Scientist: The target is a DUF5615 domain-containing protein from Actinomycetota.

Target sequence: MRLLLDEMLSRSIAEGLRRRGHDAIALTEDPSWVSLGDAEVLDLARTERRALVTNNVADFRALHLQATEPSAAGHFGIIFLSSRRRRRKSDTGPIIKALEEMLATHAQDDALANSEAWL

Starting nanobody (VHH) sequence: QVQLQESGGGLVQPGGSLRLSCAASGLSIIGNTMSWYRQAPGKERELVATTSADPPRTQYADSVKGRFTISRDNAKNTVSLQMNSLKPEDTAVYYCNLEHRFRSFSVFYWGQGTQVTVSS

Backbone model:
């Protein structure tokens, strides 16, 4: 499973996962991804075959519902931070550890297709 | 990989009945929370019925009280929703959901949905 971190998350999470041998990238690491709206971010994750990691629960739950309607394009997973982790998102170690467990139990790119996860 | 497949949707007259079924593959329903949700056009997705396995507990939305029954068949790895006395306001796409808890995260697996239309 490959990850895309939204712009509100520290790029050091993606860097830490890459040091551990995982395919993860943050939106903030590519200048061509500046100023994307939430729907465009989810579409980017879909075309890249990446699960999206975000702390923006309300907007991406709404987009999940649209993307999983019959005949919609779907997505490769949306991974939400719980309220506890959102309050401590600068503490990247626990987030990296939780994502590593998820990556270890969900190896295929489509393992979380059309699904939601909560760290 | 975990997949949920809903079936049993269709067109029915008011007062009629339908039985929805959800077959899970790639993960056992045993020990997991199984739910049915529905979403009408322009509305938020709402919980309809839920059943946990340990301890066994079943809950329903007030809007379906006494009309809908959720049940498990662990041997077939399926969950079902019996819908009786259907009303036009029950018209929605119905989604099966499986919540599985891992050590440090949880996953909500969704089916693709099945359309229920209650119309004369």
């Amino acid at each position: 499973m490959r990850l895309l971190l939204d712009e509100m998350l520290s790029r050091s999470i993606a860097e830490g996962l890459r040091r551990r041998g995982h395919d993860a990238i943050a939106l903030t690491e590519d200048p061509s991804w500046v100023s994307l709206g939430d729907a465009e971010v989810l579409d980017l994750a879909r075309t890249e075959r990446r699960a999206l990691v975000t702390n923006n629960v309300a907007d991406f739950r709404a987009l999940h519902l649209q993307a999983t309607e019959p005949s919609a394009a779907g997505h490769f997973g949306i991974i939400f931070l719980s309220s506890r982790r959102r309050r401590r998102k600068s503490d990247t170690g626990p987030i990296i550890k939780a994502l590593e467990e998820m990556l270890a139990t969900h190896a295929q790119d489509d393992a979380l297709a059309n699904s939601e996860a909560w760290l | 990989q975990v997949q949920l497949q809903e079936s049993g949707g269709g067109l029915v007259q008011p007062g009629g009945s339908l039985r929805l079924s959800c077959a899970a593959s790639g993960l056992s329903i045993i020990g997991n929370t199984m739910s049915w949700y529905r979403q009408a056009p322009g509305k938020e997705r709402e919980l309809v019925a839920t059943t946990s396995a340990d301890p066994p507990r079943t809950q329903y939305a007030d809007s379906v009280k006494g009309r809908f029954t959720i049940s498990r068949d662990n041997a077939k790895n399926t969950v079902s929703l019996q819908m009786n006395s259907l009303k036009p306001e029950d018209t929605a796409v119905y989604y099966c959901n499986l919540e599985h808890r891992f050590r440090s995260f949880s996953v909500f697996y969704w089916g693709q949905g099945t359309q229920v239309t209650v119309s004369s």

Colleague: Every structure and every verdict of better or worse here comes from computation, not measurement.

Scientist: The first round is S104F in the binder's CDR3, numbering each chain sequentially. What happens?

Colleague: Ser104 rests against Ala98 on a target helix and hydrogen-bonds to the target's Glu101 through both side chain and backbone. The mutant is predicted to bind far worse, so the starting design remains the current lead. No reliable pose emerges, and I can only infer that the ring fits poorly against this helix.

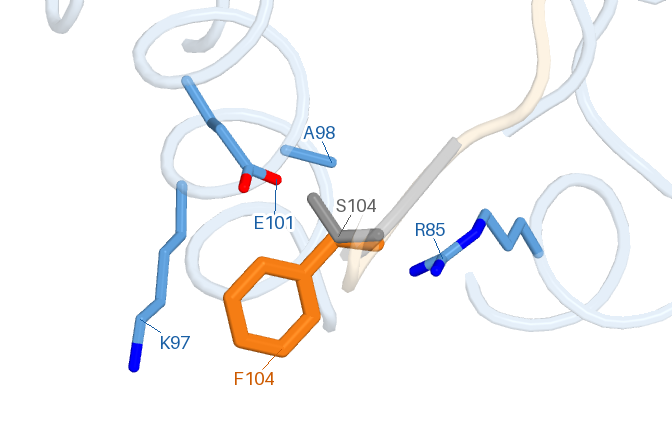
S104F near target Lys97, Ala98 and Glu101, with the old side chain gray, the new one orange and target residues blue. Throughout, dashed lines are the polar contacts of just the one model drawn; the text follows the consensus of the predictions, so the two can differ.

Scientist: What about S104L, replacing that same serine beside the target's Ala98 and Glu101?

Colleague: That is predicted to bind better and becomes the current lead. Leu104 keeps the backbone hydrogen bond and lies against the target's Lys97, Ala98 and Glu101, while the binder's Arg103 gains a salt bridge to Glu101. Leucine probably suits the nonpolar patch formed by the alanine and the carbon stems of its charged neighbors.

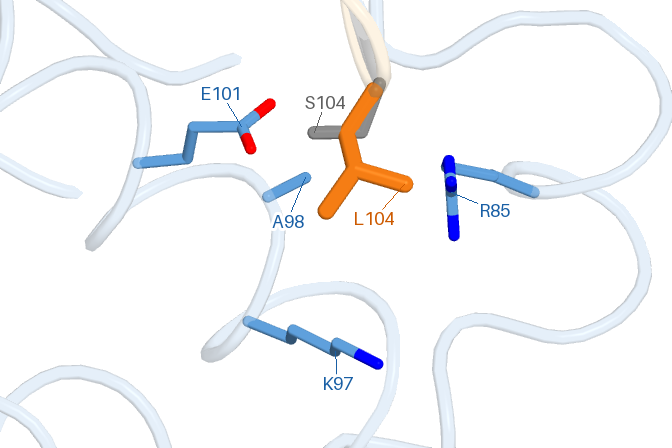
S104L beside target Lys97, Ala98 and Glu101.

Scientist: And L104Y, changing the leucine that now covers those three target residues?

Colleague: Predicted binding is far worse, so Leu104 stays. The model cannot place this variant with confidence; a rigid aromatic ring may be awkward here.

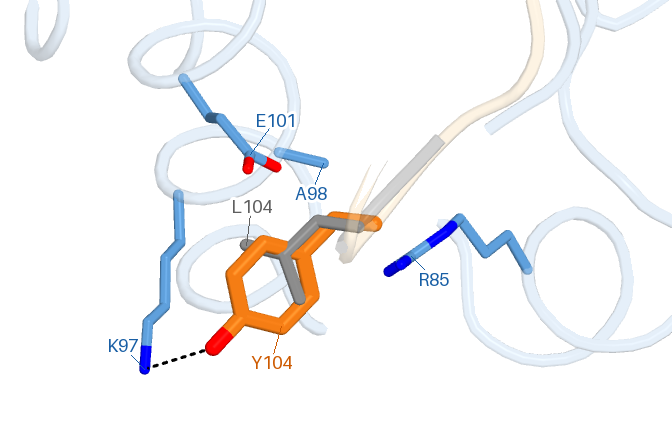
L104Y with target Lys97, Ala98 and Glu101.

Scientist: Further along CDR3, what does Y109A do?

Colleague: Tyr109 hydrogen-bonds to the target's His106. With alanine the design is predicted to bind far worse, and the mutation is dropped. Ala109 has no consistent target contact, and the binder's framework residues Arg45 and Val93 lose contacts with target Thr68 and Pro70. A methyl group is presumably too short to span the gap.

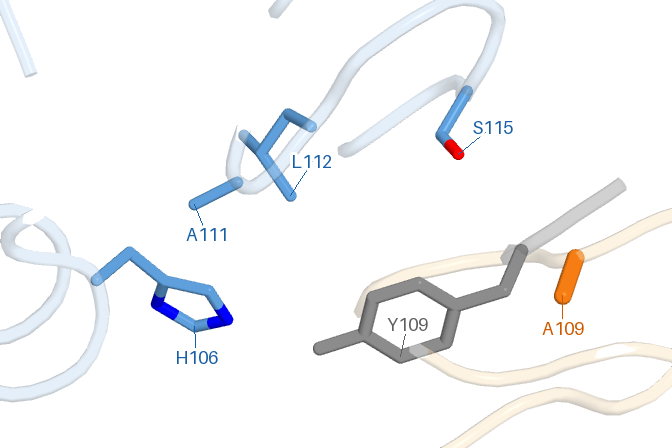
Y109A near target His106, Leu112 and Ser115.

Scientist: How about its CDR3 neighbor, with F108L?

Colleague: Phe108 pairs backbone to backbone with Glu116 on a target strand and leans on that strand's Trp118. The mutant is predicted to bind worse and is set aside. Leu108 keeps both interactions, but the binder loses those same two framework contacts and the Arg103 salt bridge, which may reflect a shift in how it sits.

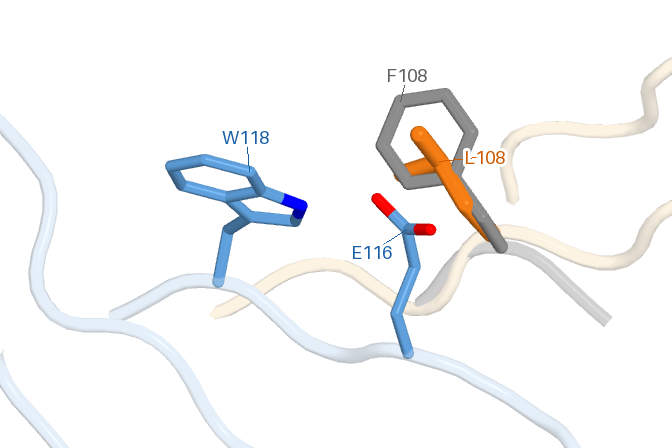
F108L beside target Glu116 and Trp118.

Scientist: What comes of F102Y, earlier in CDR3?

Colleague: Phe102 lies against the target's Thr105 and His106, where a helix gives way to a loop. The tyrosine version is predicted to bind better, so the current lead now carries S104L and F102Y. Tyr102 touches the same residues, leaving the gain unexplained by contacts, though a hydroxyl might suit these polar surroundings.

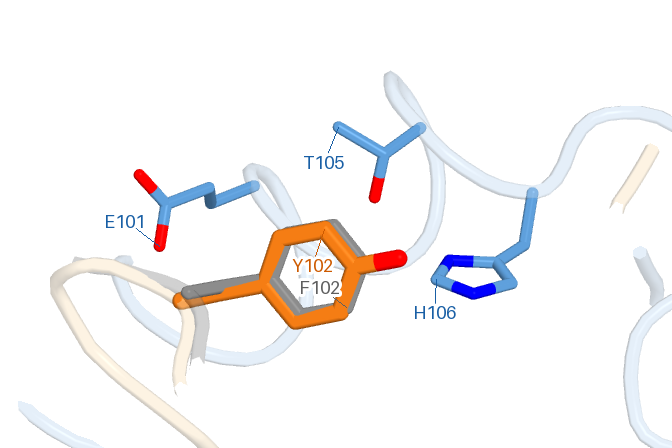
F102Y with target Glu101, Thr105 and His106.

Scientist: And the same substitution at another CDR3 position, F105Y?

Colleague: Phe105 nestles among the target's Glu101, Met102, His106 and Leu119, between helix and strand. Predicted binding is about the same, and phenylalanine stays. Tyr105 keeps those neighbors and adds a hydrogen bond to His106, but the binder's Gln1, Arg45 and Val93 lose contacts, perhaps cancelling any benefit.

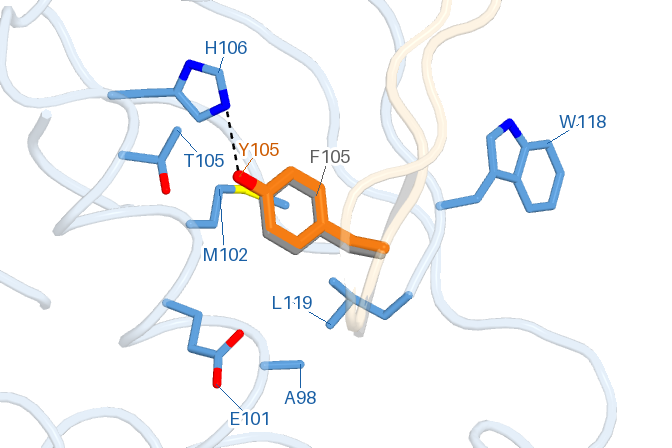
F105Y among target Glu101, Met102, His106 and Leu119.

Scientist: Y109N swaps the tyrosine bonded to target His106 for a small amide. How does it fare?

Colleague: It is predicted to bind worse than the current lead and is not kept. Asn109 bonds to the target's Ser115 instead. The binder's Tyr102 picks up a bond to His106, but its Gln1 and Arg45 lose contacts. The shorter side chain seems unable to fill tyrosine's place along this target loop.

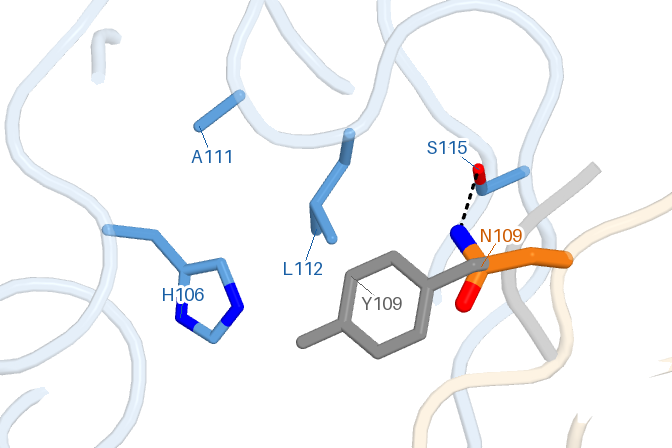
Y109N near target His106, Leu112 and Ser115.

Scientist: What if threonine replaces that partner of target His106, in Y109T?

Colleague: The prediction is far worse binding, so Tyr109 remains. Threonine also turns to the target's Ser115, and the binder's Gln1 loses contacts with target Gln108 and Asp110. Apparently a hydroxyl cannot stand in for tyrosine without the ring's size and reach.

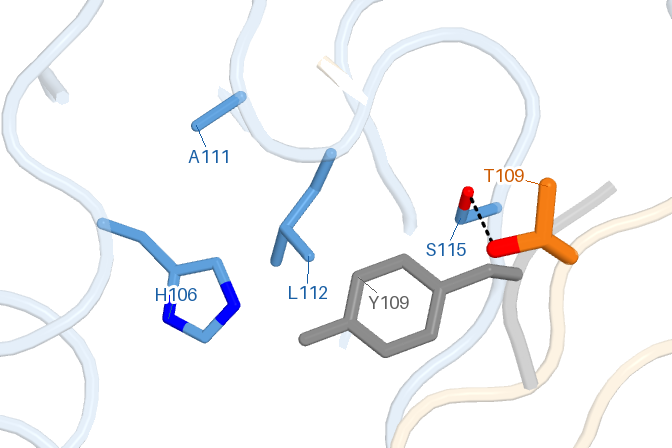
Y109T with target His106, Ala111 and Ser115.

Scientist: Now L104Y with Tyr102 present, again replacing the leucine against target Lys97, Ala98 and Glu101. What is the result?

Colleague: It is predicted to bind worse, and leucine is retained. Tyr104 touches the same residues, but its backbone bond to Glu101 is gone, as is the salt bridge from the binder's Arg103. The ring plausibly nudges CDR3 out of position on the helix.

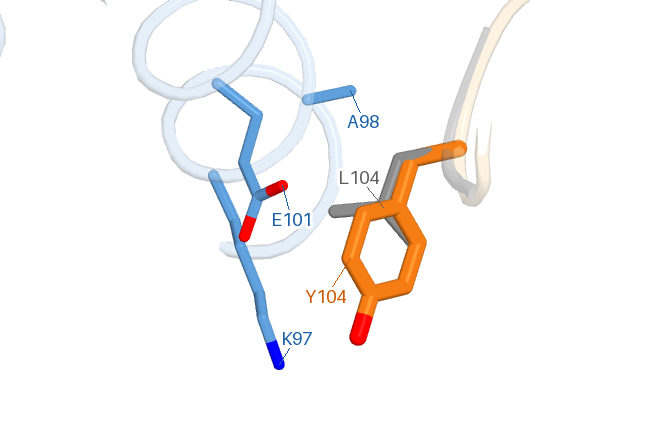
L104Y beside target Lys97, Ala98 and Glu101.

Scientist: F105W enlarges the ring that sits among target Glu101, Met102, His106 and Leu119. What follows?

Colleague: Binding is predicted to be far worse, leaving the current lead unchanged. Trp105 reaches further in, to the target's Ile79, Leu81 and Leu99, and hydrogen-bonds to the backbone of its Ala98. Meanwhile the binder's Leu104 loses its contact with target Lys97 and its backbone bond to Glu101. Burying the larger ring probably comes at the expense of the neighboring fit.

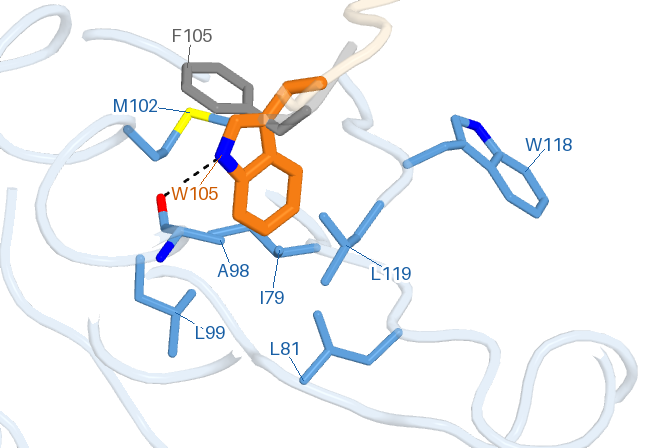
F105W among target Ile79, Leu81, Ala98, Leu99 and Met102.

Scientist: And F105N, putting a small polar residue in the phenylalanine's pocket?

Colleague: This too is predicted to bind far worse and is discarded. There is no dependable pose to inspect, but an amide would likely leave the space beside the target's nonpolar Met102 and Leu119 poorly filled.

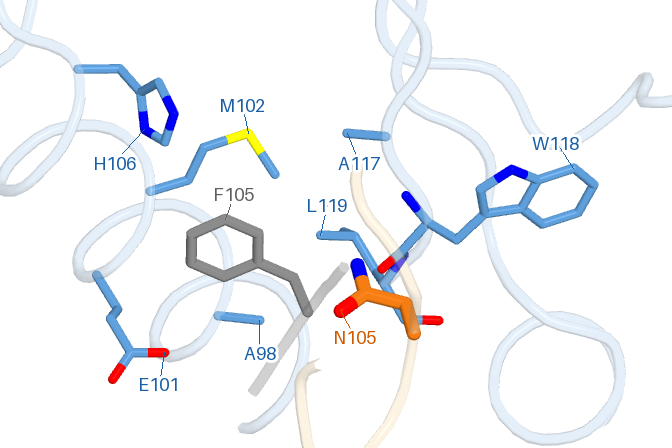
F105N laid onto the earlier design's pose, near target Met102, His106 and Leu119.

Scientist: How does F108L do in the current lead, where Phe108 still contacts target Glu116 and Trp118?

Colleague: Again it is predicted to bind worse and is not carried forward. Leucine preserves the backbone bond and the Trp118 contact, so the local interactions don't explain the drop. Elsewhere, the binder's Gln1 loses contacts with target Gln108, Asp110 and Ala111.

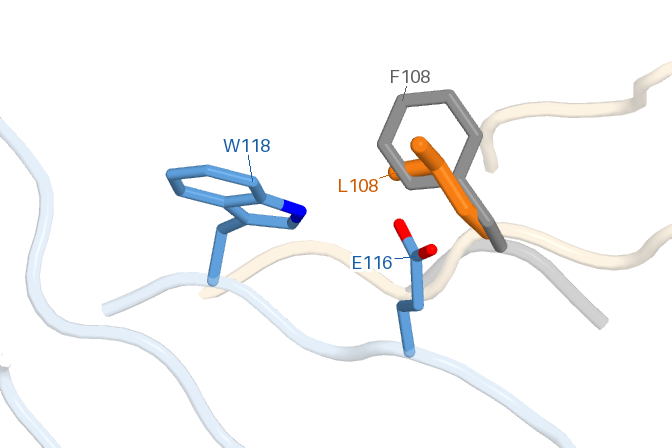
F108L with target Glu116 and Trp118.

Scientist: What about F108S, trading the ring on target Trp118 for a small hydroxyl side chain?

Colleague: Serine is predicted to bind better, and F108S joins S104L and F102Y in the current lead. Ser108 keeps only the backbone bond to target Glu116, so packing against Trp118 appears dispensable here. The contacts don't show why serine helps when leucine hurts. Possibly a small side chain lets the two backbones pair more comfortably.

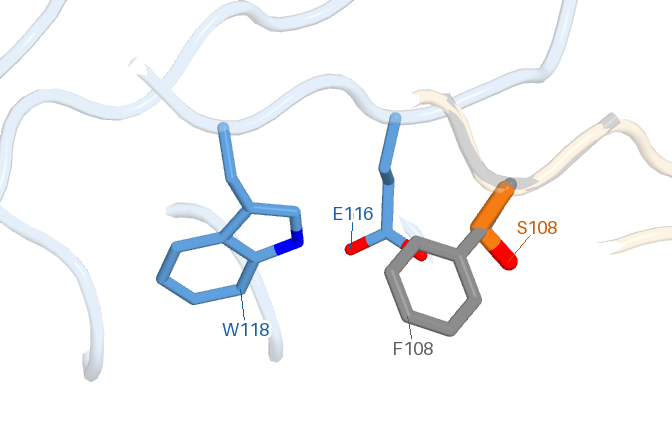
F108S beside target Glu116 and Trp118.

Scientist: Y109M puts a long, flexible side chain where tyrosine bonds to target His106. What does that give?

Colleague: Far worse predicted binding, so the tyrosine stays. Met109 only grazes the target's Ser115, and the binder's Gln1 and Arg45 lose contacts. Length and nonpolar character alone seem insufficient.

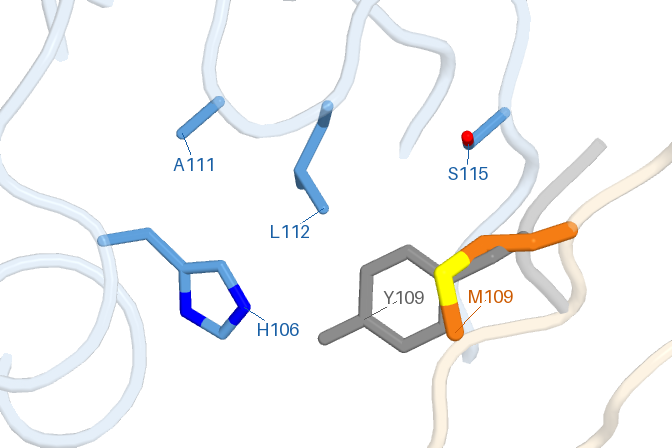
Y109M near target His106, Leu112 and Ser115.

Scientist: With Ser108 in place, what does F105Y do in the pocket lined by target Glu101, Met102, His106 and Leu119?

Colleague: It is predicted to bind about as well as the current lead, which keeps Phe105. Tyr105 again holds the pocket and bonds to His106, while the binder's Tyr109 gives up its own bond to that histidine and rests on target Leu112. One hydrogen bond may simply be traded for another.

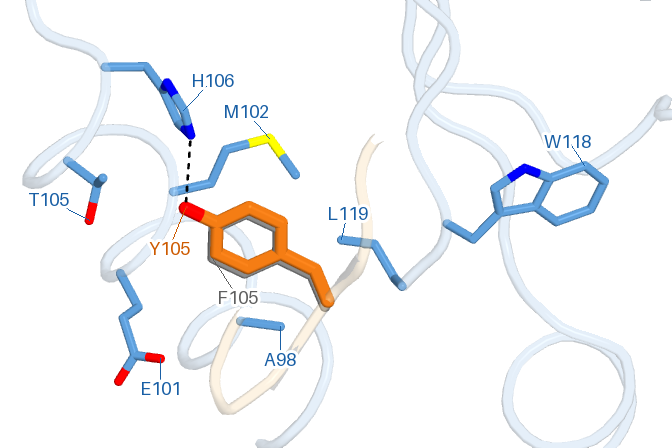
F105Y with target Glu101, Met102, His106 and Leu119.

Scientist: And Y109N in this background, where Tyr109 still bonds to target His106?

Colleague: Here it is predicted to bind far worse and is rejected. Asn109 once more bonds to the target's Ser115, while the binder's Gln1 and Val93 lose contacts. This suggests that the tyrosine also helps seat the framework.

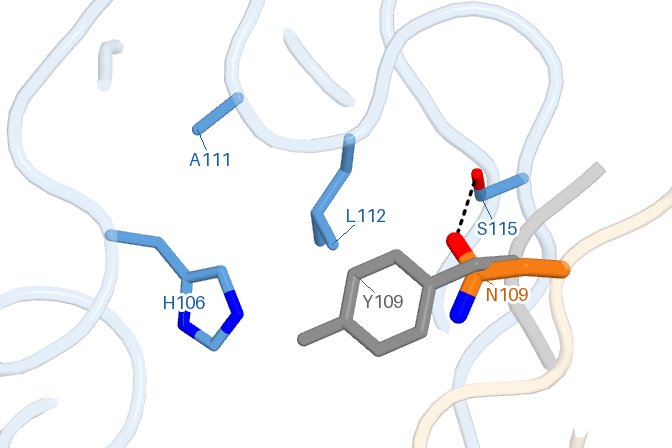
Y109N beside target His106, Ala111 and Ser115.

Scientist: Y109Q offers a longer amide in place of that same His106-bonded tyrosine. How does it compare?

Colleague: Predicted binding is far worse, and the current lead stands. Gln109 also settles on the target's Ser115, and the binder's Gln1 and Arg45 lose contacts. A new bond from the binder's Tyr102 to target His106 does not make up for it, so Tyr109's shape probably matters along with its hydrogen bond.

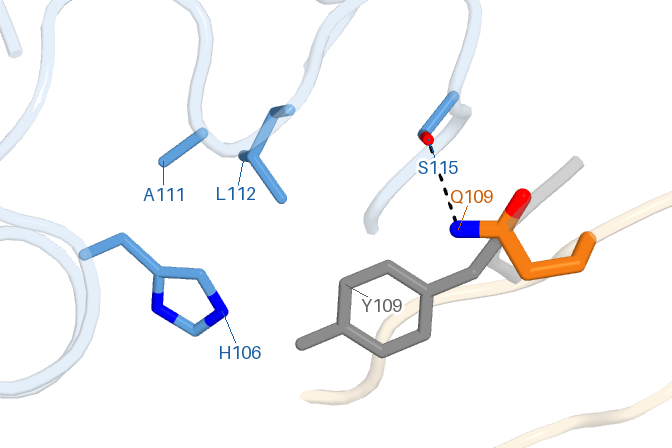
Y109Q near target His106, Leu112 and Ser115.

Scientist: Which design comes out best overall?

Colleague: The one carrying F102Y, S104L and F108S. It is predicted to bind far better than the starting nanobody, and its interface is modelled with confidence.

Final sequence: QVQLQESGGGLVQPGGSLRLSCAASGLSIIGNTMSWYRQAPGKERELVATTSADPPRTQYADSVKGRFTISRDNAKNTVSLQMNSLKPEDTAVYYCNLEHRYRLFSVSYWGQGTQVTVSS

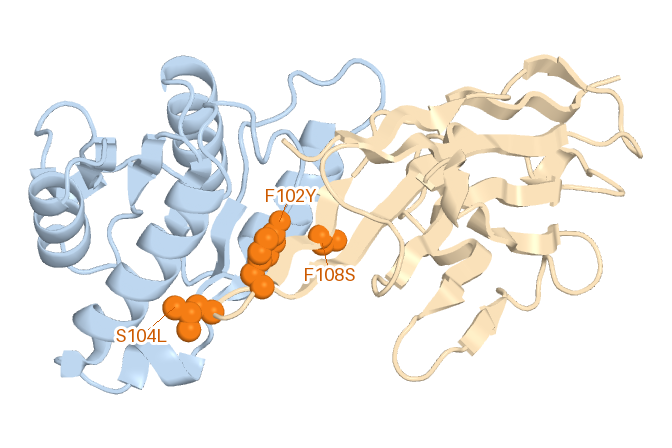
The final complex, with the target pale blue, the binder pale orange and the side chains from F102Y, S104L and F108S as orange spheres.

Scientist: So what does this target want from a binder?

Colleague: The predictions favor a CDR3 that pairs with the target's strand while packing against the adjacent helix. The binder's Ser106 and Ser108 bond backbone to backbone with target Trp118 and Glu116, and at binder position 108 small, polar serine is preferred to phenylalanine or leucine.

Along the helix, they favor aliphatic Leu104 over the target's Ala98, with Arg103 salt-bridged to target Glu101. Binder position 105 suits a single aromatic ring, phenylalanine or tyrosine, beside target Met102 and Leu119. Tyrosine is preferred at binder positions 102 and 109, both next to the target's His106. The framework adds contacts through Gln1, Arg45, Val93, Tyr95 and Trp110.

In the binder, the predictions argue against phenylalanine or tyrosine at 104, tryptophan or asparagine at 105, leucine at 108, and every replacement tried for Tyr109. They favor side chains that fit without disturbing their neighbors over those that merely touch more of the target.